# Greasy Rings Beside Buried Charge: A Nanobody on a Mixed Surface

Some protein surfaces offer a binder two kinds of chemistry at once. Here, aromatic side chains that favor nonpolar partners sit close to acidic and basic groups that favor polar ones. A binder must cover the first without stranding the second, and one misplaced side chain can fail on either count. The target was a CDP-alcohol phosphatidyltransferase from *Collinsella*, possibly only one domain of it, and the binder was a nanobody of 112 residues. Everything said here about structure and binding comes from computer prediction; nothing was measured.

Target sequence: MFQAGDVVETDFEGFLKLLRSKTRAFVSINDHEYYITHTDGYWRVQDCEALNDKGHFTDCSELVNTICEVVELPWIAGKSLHDSFSGATVYEAVAA

Starting nanobody: EVQLVESGGGLVQAGGSLRLSCVASGITVSRSFLAWYRQPPGNERDWVATIFKTNLWYADSVKGRFTVSRDNAKNTLYLQMNSLEPEDTATYYCWDYFNNIWGQGTLVTVSS

Structure prediction before any mutation:
């Protein structure tokens, strides 16, 4: 069971471990919030500030198979999450 | 376990108002992605409104007429429905996106 959690103080390697263990996380970059999640066998990044007509977060990225791929996609103004991580704030999805 | 329980549905004449409630347990509504959906008779479930953090979103068909809100002290999500129309007739469901949990629904019938 999950809900938005508090800030997680972590480096990039710790963030990869978080994604591996929890399969979801929120990140704030330049005051914009994103949801990284693994669904239906694919990793994706979603925009937490835009919903589609079905009421779901809008996808920001193509779907990829691995964590290594999703963190390297250049969806943040031509930069990857890895490249942008020093300015990111990570929030864990916590069990209720 | 997470549970969502809707209430407040009923029969109302067109132009009327209703407020629906969704009482949550096992989660904290202030930290949750919570939404209202509705299923008109014989149709698919349609998105109505969502609240997450400070953001509010509405389907075009309900903008200006419906308001989603929450009361953190009561751990409850609300849908205030004004200027109701017969096409608003549906079973209304509360949904928790992160856990993919639905309530049992509450029936709203709008008569002409």
């Amino acid at each position: 069971m999950f809900q938005a959690g508090d800030v997680v103080e972590t480096d990039f390697e710790g963030f990869l471990k978080l994604l591996r263990s929890k399969t979801r996380a929120f990140v704030s970059i330049n005051d914009h919030e994103y949801y990284i999640t693994h669904t239906d066998g694919y990793w994706r990044v979603q925009d937490c500030e835009a919903l589609n007509d079905k009421g779901h977060f809008t996808d920001c990225s193509e779907l990829v198979n691995t964590i290594c791929e999703v963190v390297e996609l250049p969806w943040i103004a031509g930069k990857s999450l890895h490249d942008s991580f020093s300015g990111a704030t990570v929030y864990e999805a916590v069990a209720a | 376990e997470v549970q969502l329980v809707e209430s407040g549905g009923g029969l109302v004449q067109a132009g009327g108002s209703l407020r629906l409630s969704c009482v949550a347990s096992g989660i904290t509504v202030s930290r949750s992605f919570l939404a209202w959906y509705r299923q008109p008779p014989g149709n698919e479930r349609d998105w109505v409104a969502t609240i997450f953090k400070t953001n509010l979103w509405y389907a075009d068909s309900v903008k200006g007429r419906f308001t989603v809100s929450r009361d953190n002290a009561k751990n409850t999500l609300y849908l205030q429905m004004n200027s109701l129309e017969p096409e608003d007739t549906a079973t209304y469901y509360c949904w928790d996106y992160f856990n993919n949990i639905w309530g049992q629904g509450t029936l709203v019938t709008v008569s002409s």

Numbering is sequential along each chain, not an antibody scheme. In the starting model, the nanobody's F33 (CDR1) and F52 (CDR2) both lay against F57 of the target, with F33 also touching L51 and F52 touching F26. In CDR3, Y97 and F98 covered Y35. Charged pairs flanked this core: the binder's R31 with the target's D6, and its K53 with the target's E33. Each mutant below was compared with the incumbent, the best design up to that point.

## CDR2 and CDR1: positions 52 and 32

What F52L was predicted to do to binding was weaken it severely, and the starting design remained the incumbent. F52, in CDR2, had rested on the target's F26 and F57. With leucine there, the model gave no reliable placement of the nanobody on the target, so no new contacts can be read. Leucine is nonpolar but has no ring, and losing an aromatic partner for two phenylalanines may be what hurt.

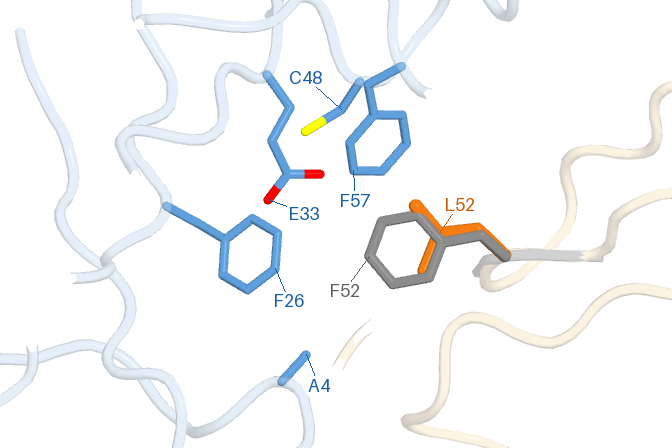
Close-up of F52L laid onto the earlier design's pose, with the old side chain gray, the new one orange, and target residues A4, F26, E33, C48 and F57 blue. The close-ups each come from a single predicted structure, whose polar contacts are dashed; only those that persist from model to model count as bonds in the text.

The modelled complex between the target and the S32L mutant bound far less tightly than the incumbent, which was kept. S32 sits in CDR1, where it made only slight contact with the target's Q3. The leucine version, too, yielded no dependable arrangement of the two proteins. So small a contact cannot explain so large a loss. One possibility is that a bulky, greasy side chain was poorly suited to a spot whose nearest target neighbor is polar.

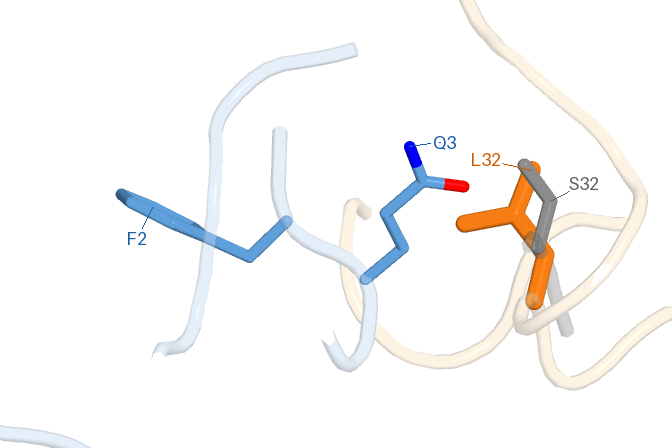
Close-up of S32L with target residues F2 and Q3.

## CDR3 and CDR1: positions 98 and 33

Predicted binding affinity following F98V turned out higher, and the mutation was carried forward. F98, in CDR3, had lain against the target's F2, F26 and Y35, while its backbone hydrogen-bonded to R24. V98 kept F26 and Y35, gave up F2 and gained A93; the backbone bond to R24 was missing from this model. Contacts also disappeared elsewhere: V2 left M1, the backbone of T28 lost its hydrogen bond to Q3, and R31 no longer touched Q3. The gain therefore came despite a shorter list of contacts. Perhaps the smaller nonpolar side chain simply fitted better between F26 and Y35.

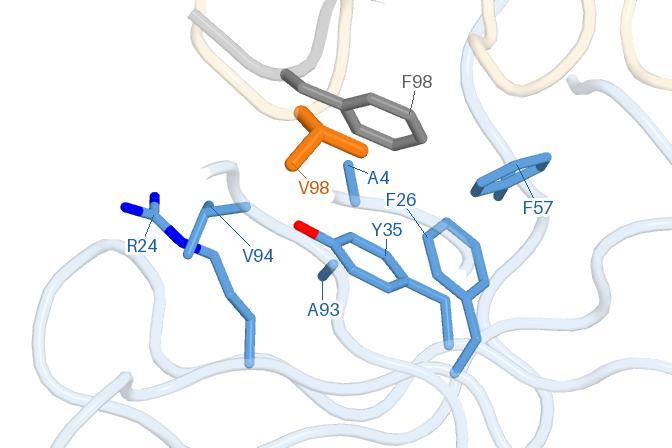
Close-up of F98V with target residues A4, R24, F26, Y35, F57, A93 and V94.

What F33R was predicted to do to binding was weaken it drastically, so the V98 design stayed the incumbent. In CDR1, F33 had covered the target's L51 and F57, both nonpolar. Once arginine replaced it, the prediction no longer settled on a trustworthy complex. The likely reason is charge: arginine carries a positive one, which is costly to bury against greasy neighbors.

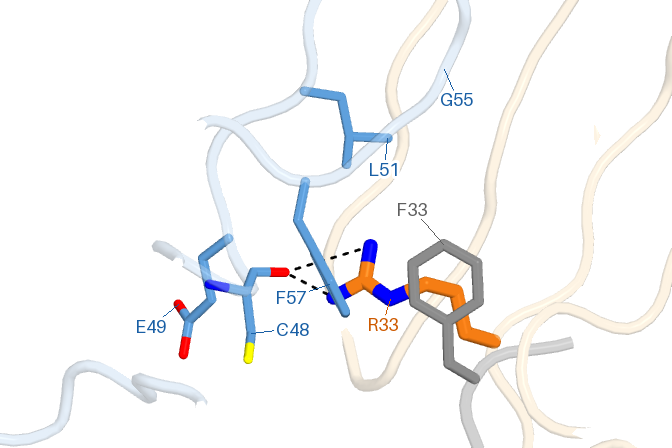
Close-up of F33R with target residues C48, E49, L51, G55 and F57.

## CDR2 and CDR3: positions 57, 99 and 50

The modelled complex between the target and the W57Y mutant bound less tightly than the incumbent, and the mutation was not kept. W57, toward the end of CDR2, had spanned the target's E49 and L51. Y57 touched the same two residues, so the contact list alone does not account for the loss. Elsewhere, R31 gained contact with G5, while F52 let go of F57. Tyrosine's smaller ring system may have covered L51 less fully.

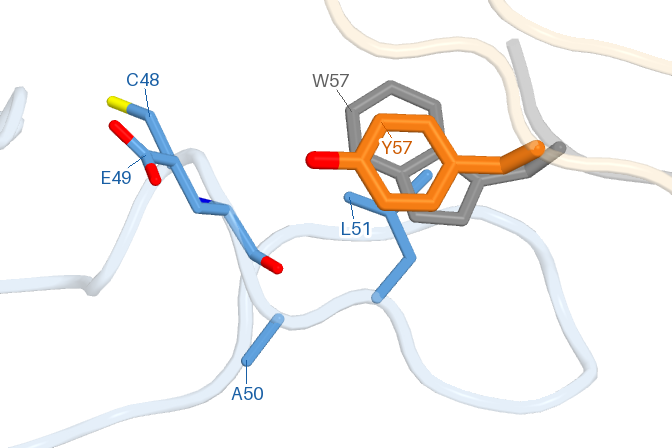
Close-up of W57Y with target residues C48, E49, A50 and L51.

Predicted binding affinity following N99D turned out far lower, and the incumbent was unchanged. N99 lies in CDR3. In the starting model it had touched M1 and F2, but in the V98 design it only grazed the target's V94. The aspartate mutant could not be placed on the target with any assurance. The lost contact was too slight to explain this. The new negative charge is a reasonable suspect, since asparagine and aspartate are otherwise nearly the same size.

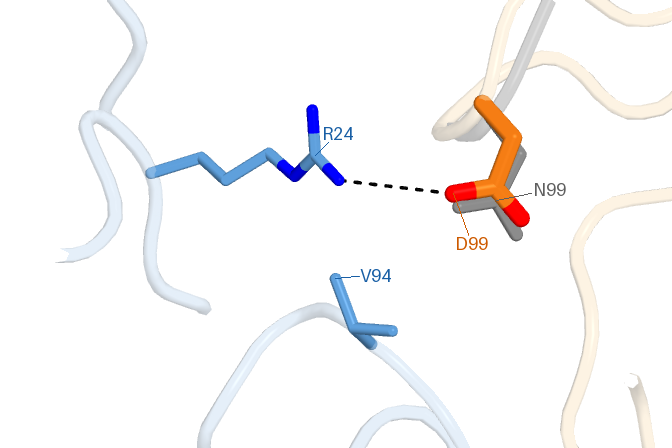
Close-up of N99D with target residues R24 and V94.

What T50Y was predicted to do to binding was weaken it greatly, and T50 was retained. This CDR2 threonine had sat against the target's L51. With tyrosine in its place, no credible docked arrangement emerged. Tyrosine is much larger than threonine, so crowding is the simplest inference, though without a reliable model it stays an inference.

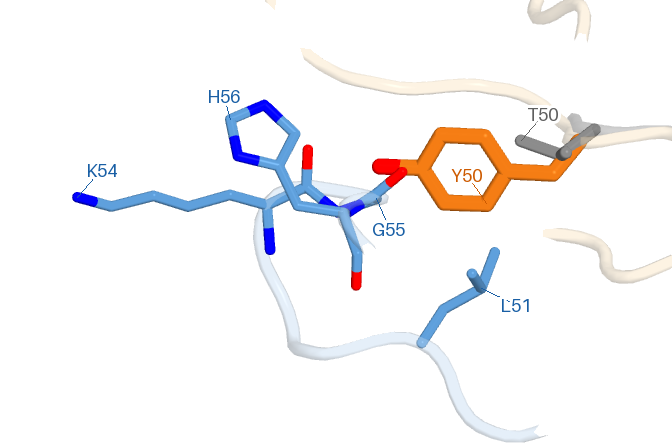
Close-up of T50Y laid onto the earlier design's pose, with target residues L51, K54, G55 and H56.

## The aromatic pocket: positions 52 and 33

The modelled complex between the target and the F52L mutant, now built on the V98 design, bound far less tightly than the incumbent, and the mutation was again discarded. In this background F52 touched the target's C48 as well as F26 and F57. Leucine once more left the prediction without a firm complex. The repeat shows that the penalty did not depend on having phenylalanine at 98, and it fits the idea that position 52 needs a ring.

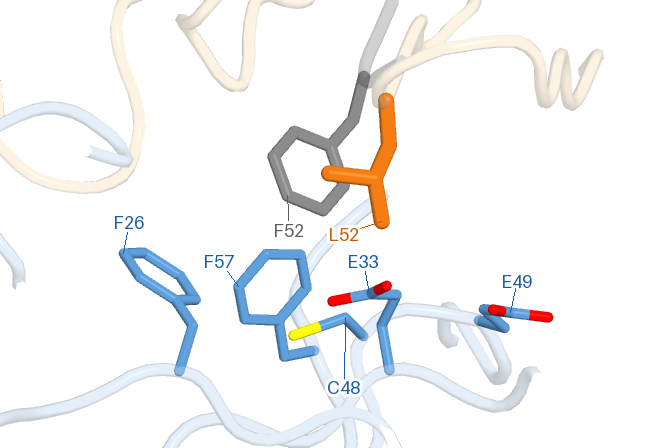
Close-up of F52L in the V98 design, with target residues F26, E33, C48, E49 and F57.

Predicted binding affinity following F52Y turned out higher, and Y52 joined V98 in the incumbent. The tyrosine stayed against the target's F26 and F57, lost C48, and reached E33, which it both touched and hydrogen-bonded. Tyrosine is phenylalanine with a hydroxyl added, so the mutant kept its aromatic face and gained a polar group beside an acidic residue. That new bond probably accounts for the improvement.

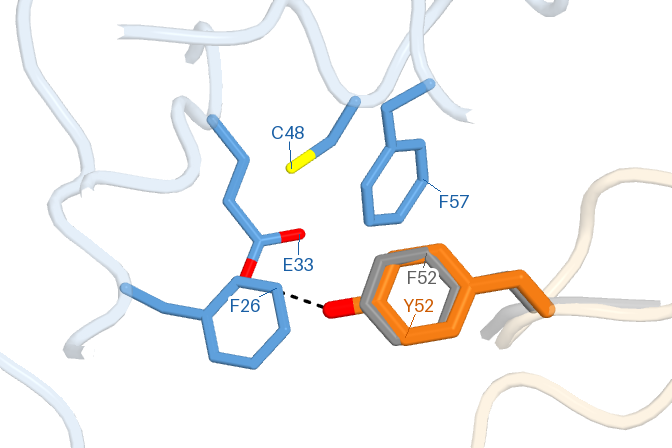
Close-up of F52Y with target residues F26, E33, C48 and F57.

What F33V was predicted to do to binding was strengthen it, and V33 was carried forward. The smaller side chain gave up the target's L51 but kept F57. Around it, W47 gained contact with D53, and the side chain of Y97 formed a hydrogen bond to the backbone of F57. Valine is nonpolar, as this spot seems to require, and its smaller size may have let its neighbors settle closer.

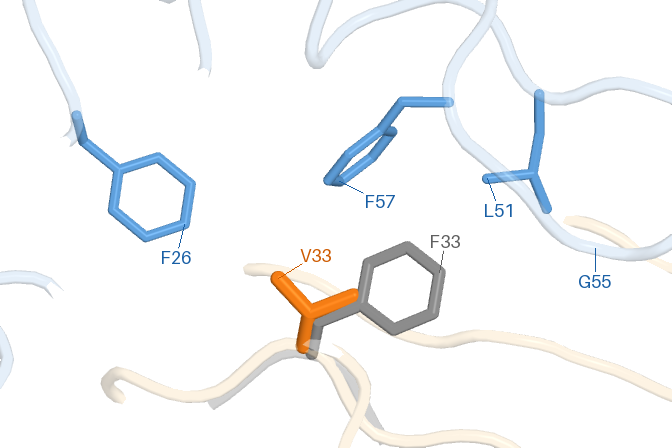
Close-up of F33V with target residues F26, L51, G55 and F57.

## CDR2 position 52 and the CDR3 tyrosine

The modelled complex between the target and the Y52A mutant bound less tightly than the incumbent, so Y52 was kept. Alanine held no lasting contact with the target, giving up F26, E33 and F57 together. The neighboring K53 also lost its salt bridge with E33, while V33 picked up F2. Alanine has neither ring nor hydroxyl, and the loss of both probably explains the decline.

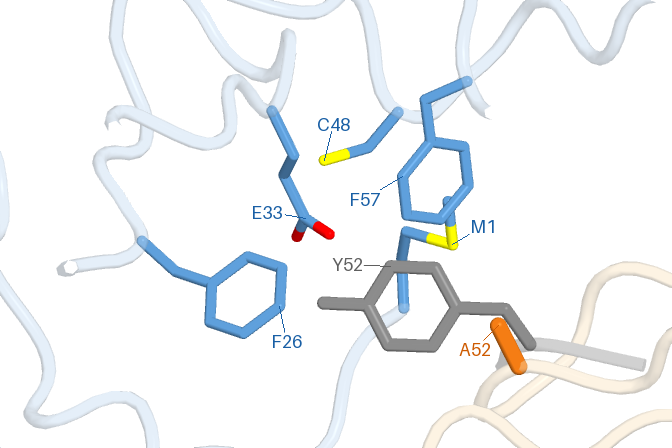
Close-up of Y52A with target residues M1, F26, E33, C48 and F57.

Predicted binding affinity following Y97W turned out much lower, and Y97 remained. In the incumbent, this CDR3 tyrosine lay against the target's Y35, H56 and F57, and its side chain hydrogen-bonded to Q46 and to the backbone of F57. Tryptophan kept Y35 and F57 but lost H56 and both hydrogen bonds. V33 gained F26, while R31 lost its hydrogen bond to the backbone of A4. Since tryptophan is also aromatic, the missing hydroxyl is a likely cause, though the larger ring may have contributed.

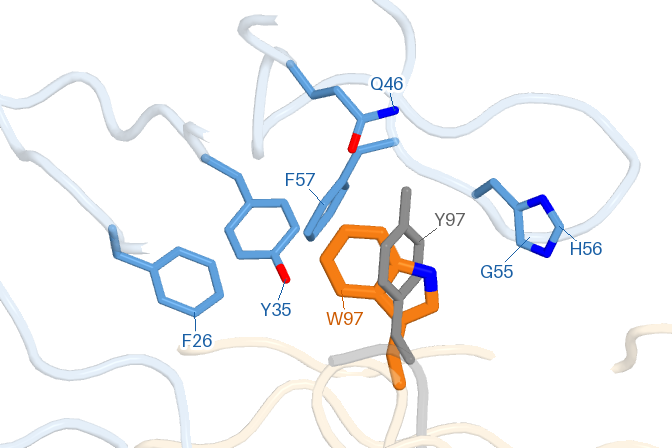
Close-up of Y97W with target residues F26, Y35, Q46, G55, H56 and F57.

What N99G was predicted to do to binding was leave it about as it was, and N99 stayed in the incumbent. The asparagine had brushed V94; the glycine brushed R24 instead. Removing the side chain cost little, which suggests that the trouble with N99D lay in the added charge, not in the loss of asparagine.

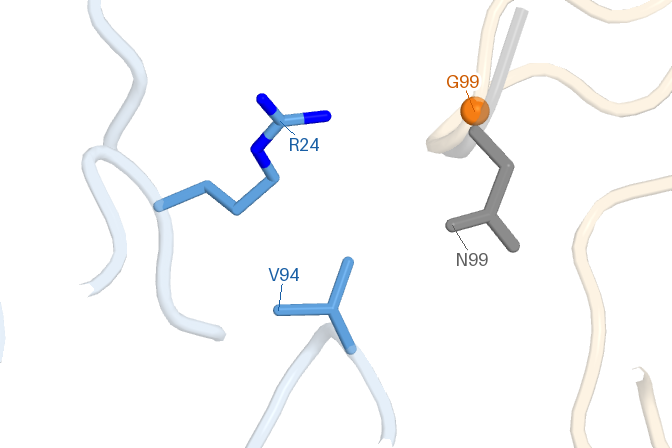
Close-up of N99G with target residues R24 and V94.

The modelled complex between the target and the Y52N mutant bound far less tightly than the incumbent, and the mutation was dropped. Asparagine touched only the target's F2, abandoning F26, E33 and F57, and K53 again lost its salt bridge with E33. Asparagine is polar but has no ring, so polarity alone apparently could not replace tyrosine here.

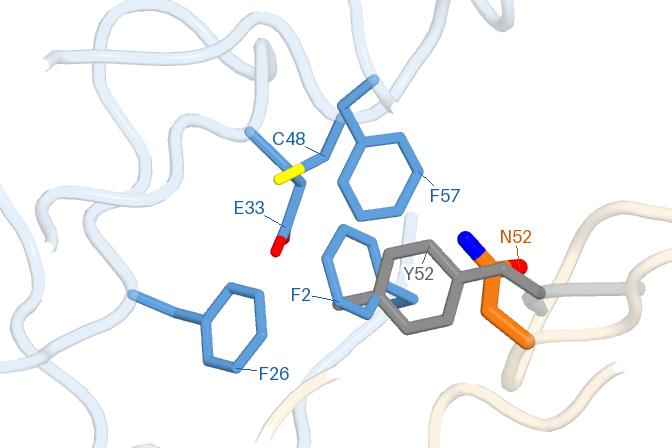
Close-up of Y52N with target residues F2, F26, E33, C48 and F57.

Predicted binding affinity following Y52F turned out lower, and Y52 was retained. Phenylalanine touched F26 and C48 but lost F57 and E33, including the hydrogen bond. V33 gained F26, and N55 formed a hydrogen bond to E49, yet these did not make up the difference. This mutation removes just the hydroxyl, so it supports the value of that group with valine at 33 as well.

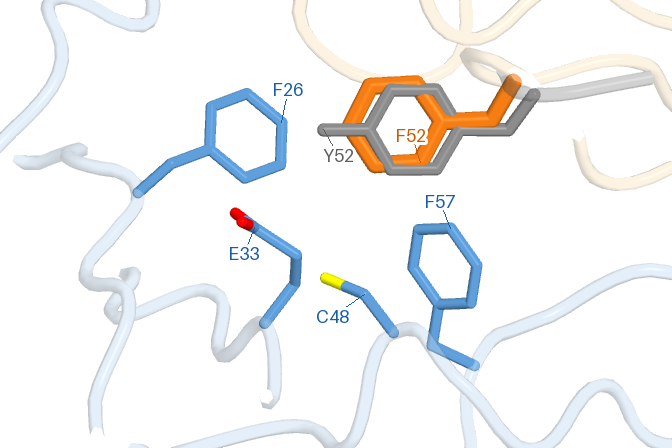
Close-up of Y52F with target residues F26, E33, C48 and F57.

What Y97P was predicted to do to binding was weaken it severely, and the incumbent stood. The proline mutant gave no believable complex with the target. Proline has neither an aromatic ring nor a hydroxyl, so it could not have replaced the contacts to Y35, H56 and F57 or the two side-chain hydrogen bonds. It also stiffens the backbone, which may have disturbed CDR3.

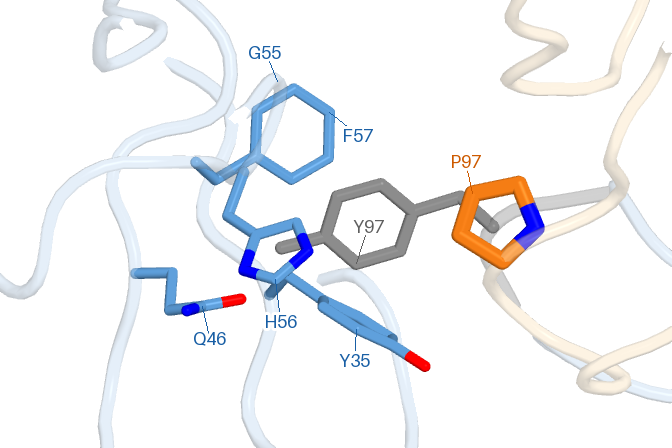
Close-up of Y97P laid onto the earlier design's pose, with target residues Y35, Q46, G55, H56 and F57.

The best design overall was therefore the starting nanobody with F33V/F52Y/F98V, predicted to bind far more tightly than the start. In its model, the backbone hydrogen bond from position 98 to R24 was present again.

Final nanobody: EVQLVESGGGLVQAGGSLRLSCVASGITVSRSVLAWYRQPPGNERDWVATIYKTNLWYADSVKGRFTVSRDNAKNTLYLQMNSLEPEDTATYYCWDYVNNIWGQGTLVTVSS

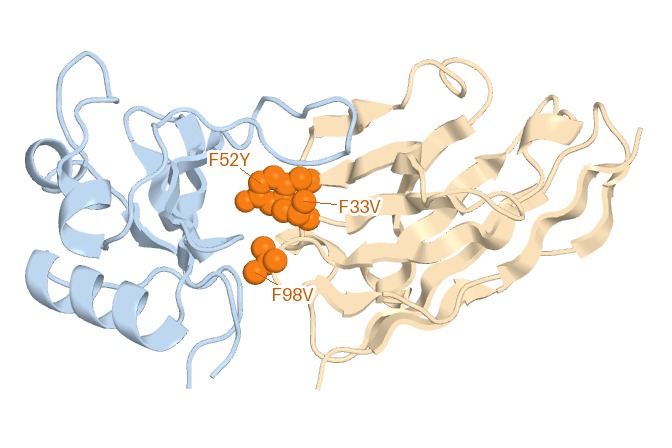
The whole final complex, with the target pale blue, the binder pale orange, and the side chains that differ from the start shown as orange spheres.

## What this target wants from a binder

The predictions favor an aromatic side chain with a hydroxyl at binder positions 52 and 97. At 52, tyrosine served F26, F57 and E33 together; phenylalanine was the nearest substitute, while leucine, alanine and asparagine all fell short. At 97, neither tryptophan nor proline could stand in for tyrosine against Y35, H56, F57 and Q46.

At 33 and 98, they favor compact, nonpolar side chains. Valine surpassed phenylalanine at both, and arginine at 33 was strongly disfavored beside F57. Position 57 favored tryptophan over tyrosine against E49 and L51. Position 50 is best kept small near L51, at least to the extent of avoiding tyrosine. Position 99 tolerated glycine but not a negative charge, and leucine at 32 is best avoided.

Other contacts look useful but were never tested by mutation: R31 with D6, K53 with E33, W47 across L51 to G55, and W95 on H56. K53's salt bridge vanished in two of the weaker mutants at 52, but its own share of the loss cannot be separated from that of Y52. The broad lesson, within the limits of prediction, is to cover the target's aromatic residues with well-sized nonpolar or aromatic groups, and to place polar atoms only where the target has a partner for them.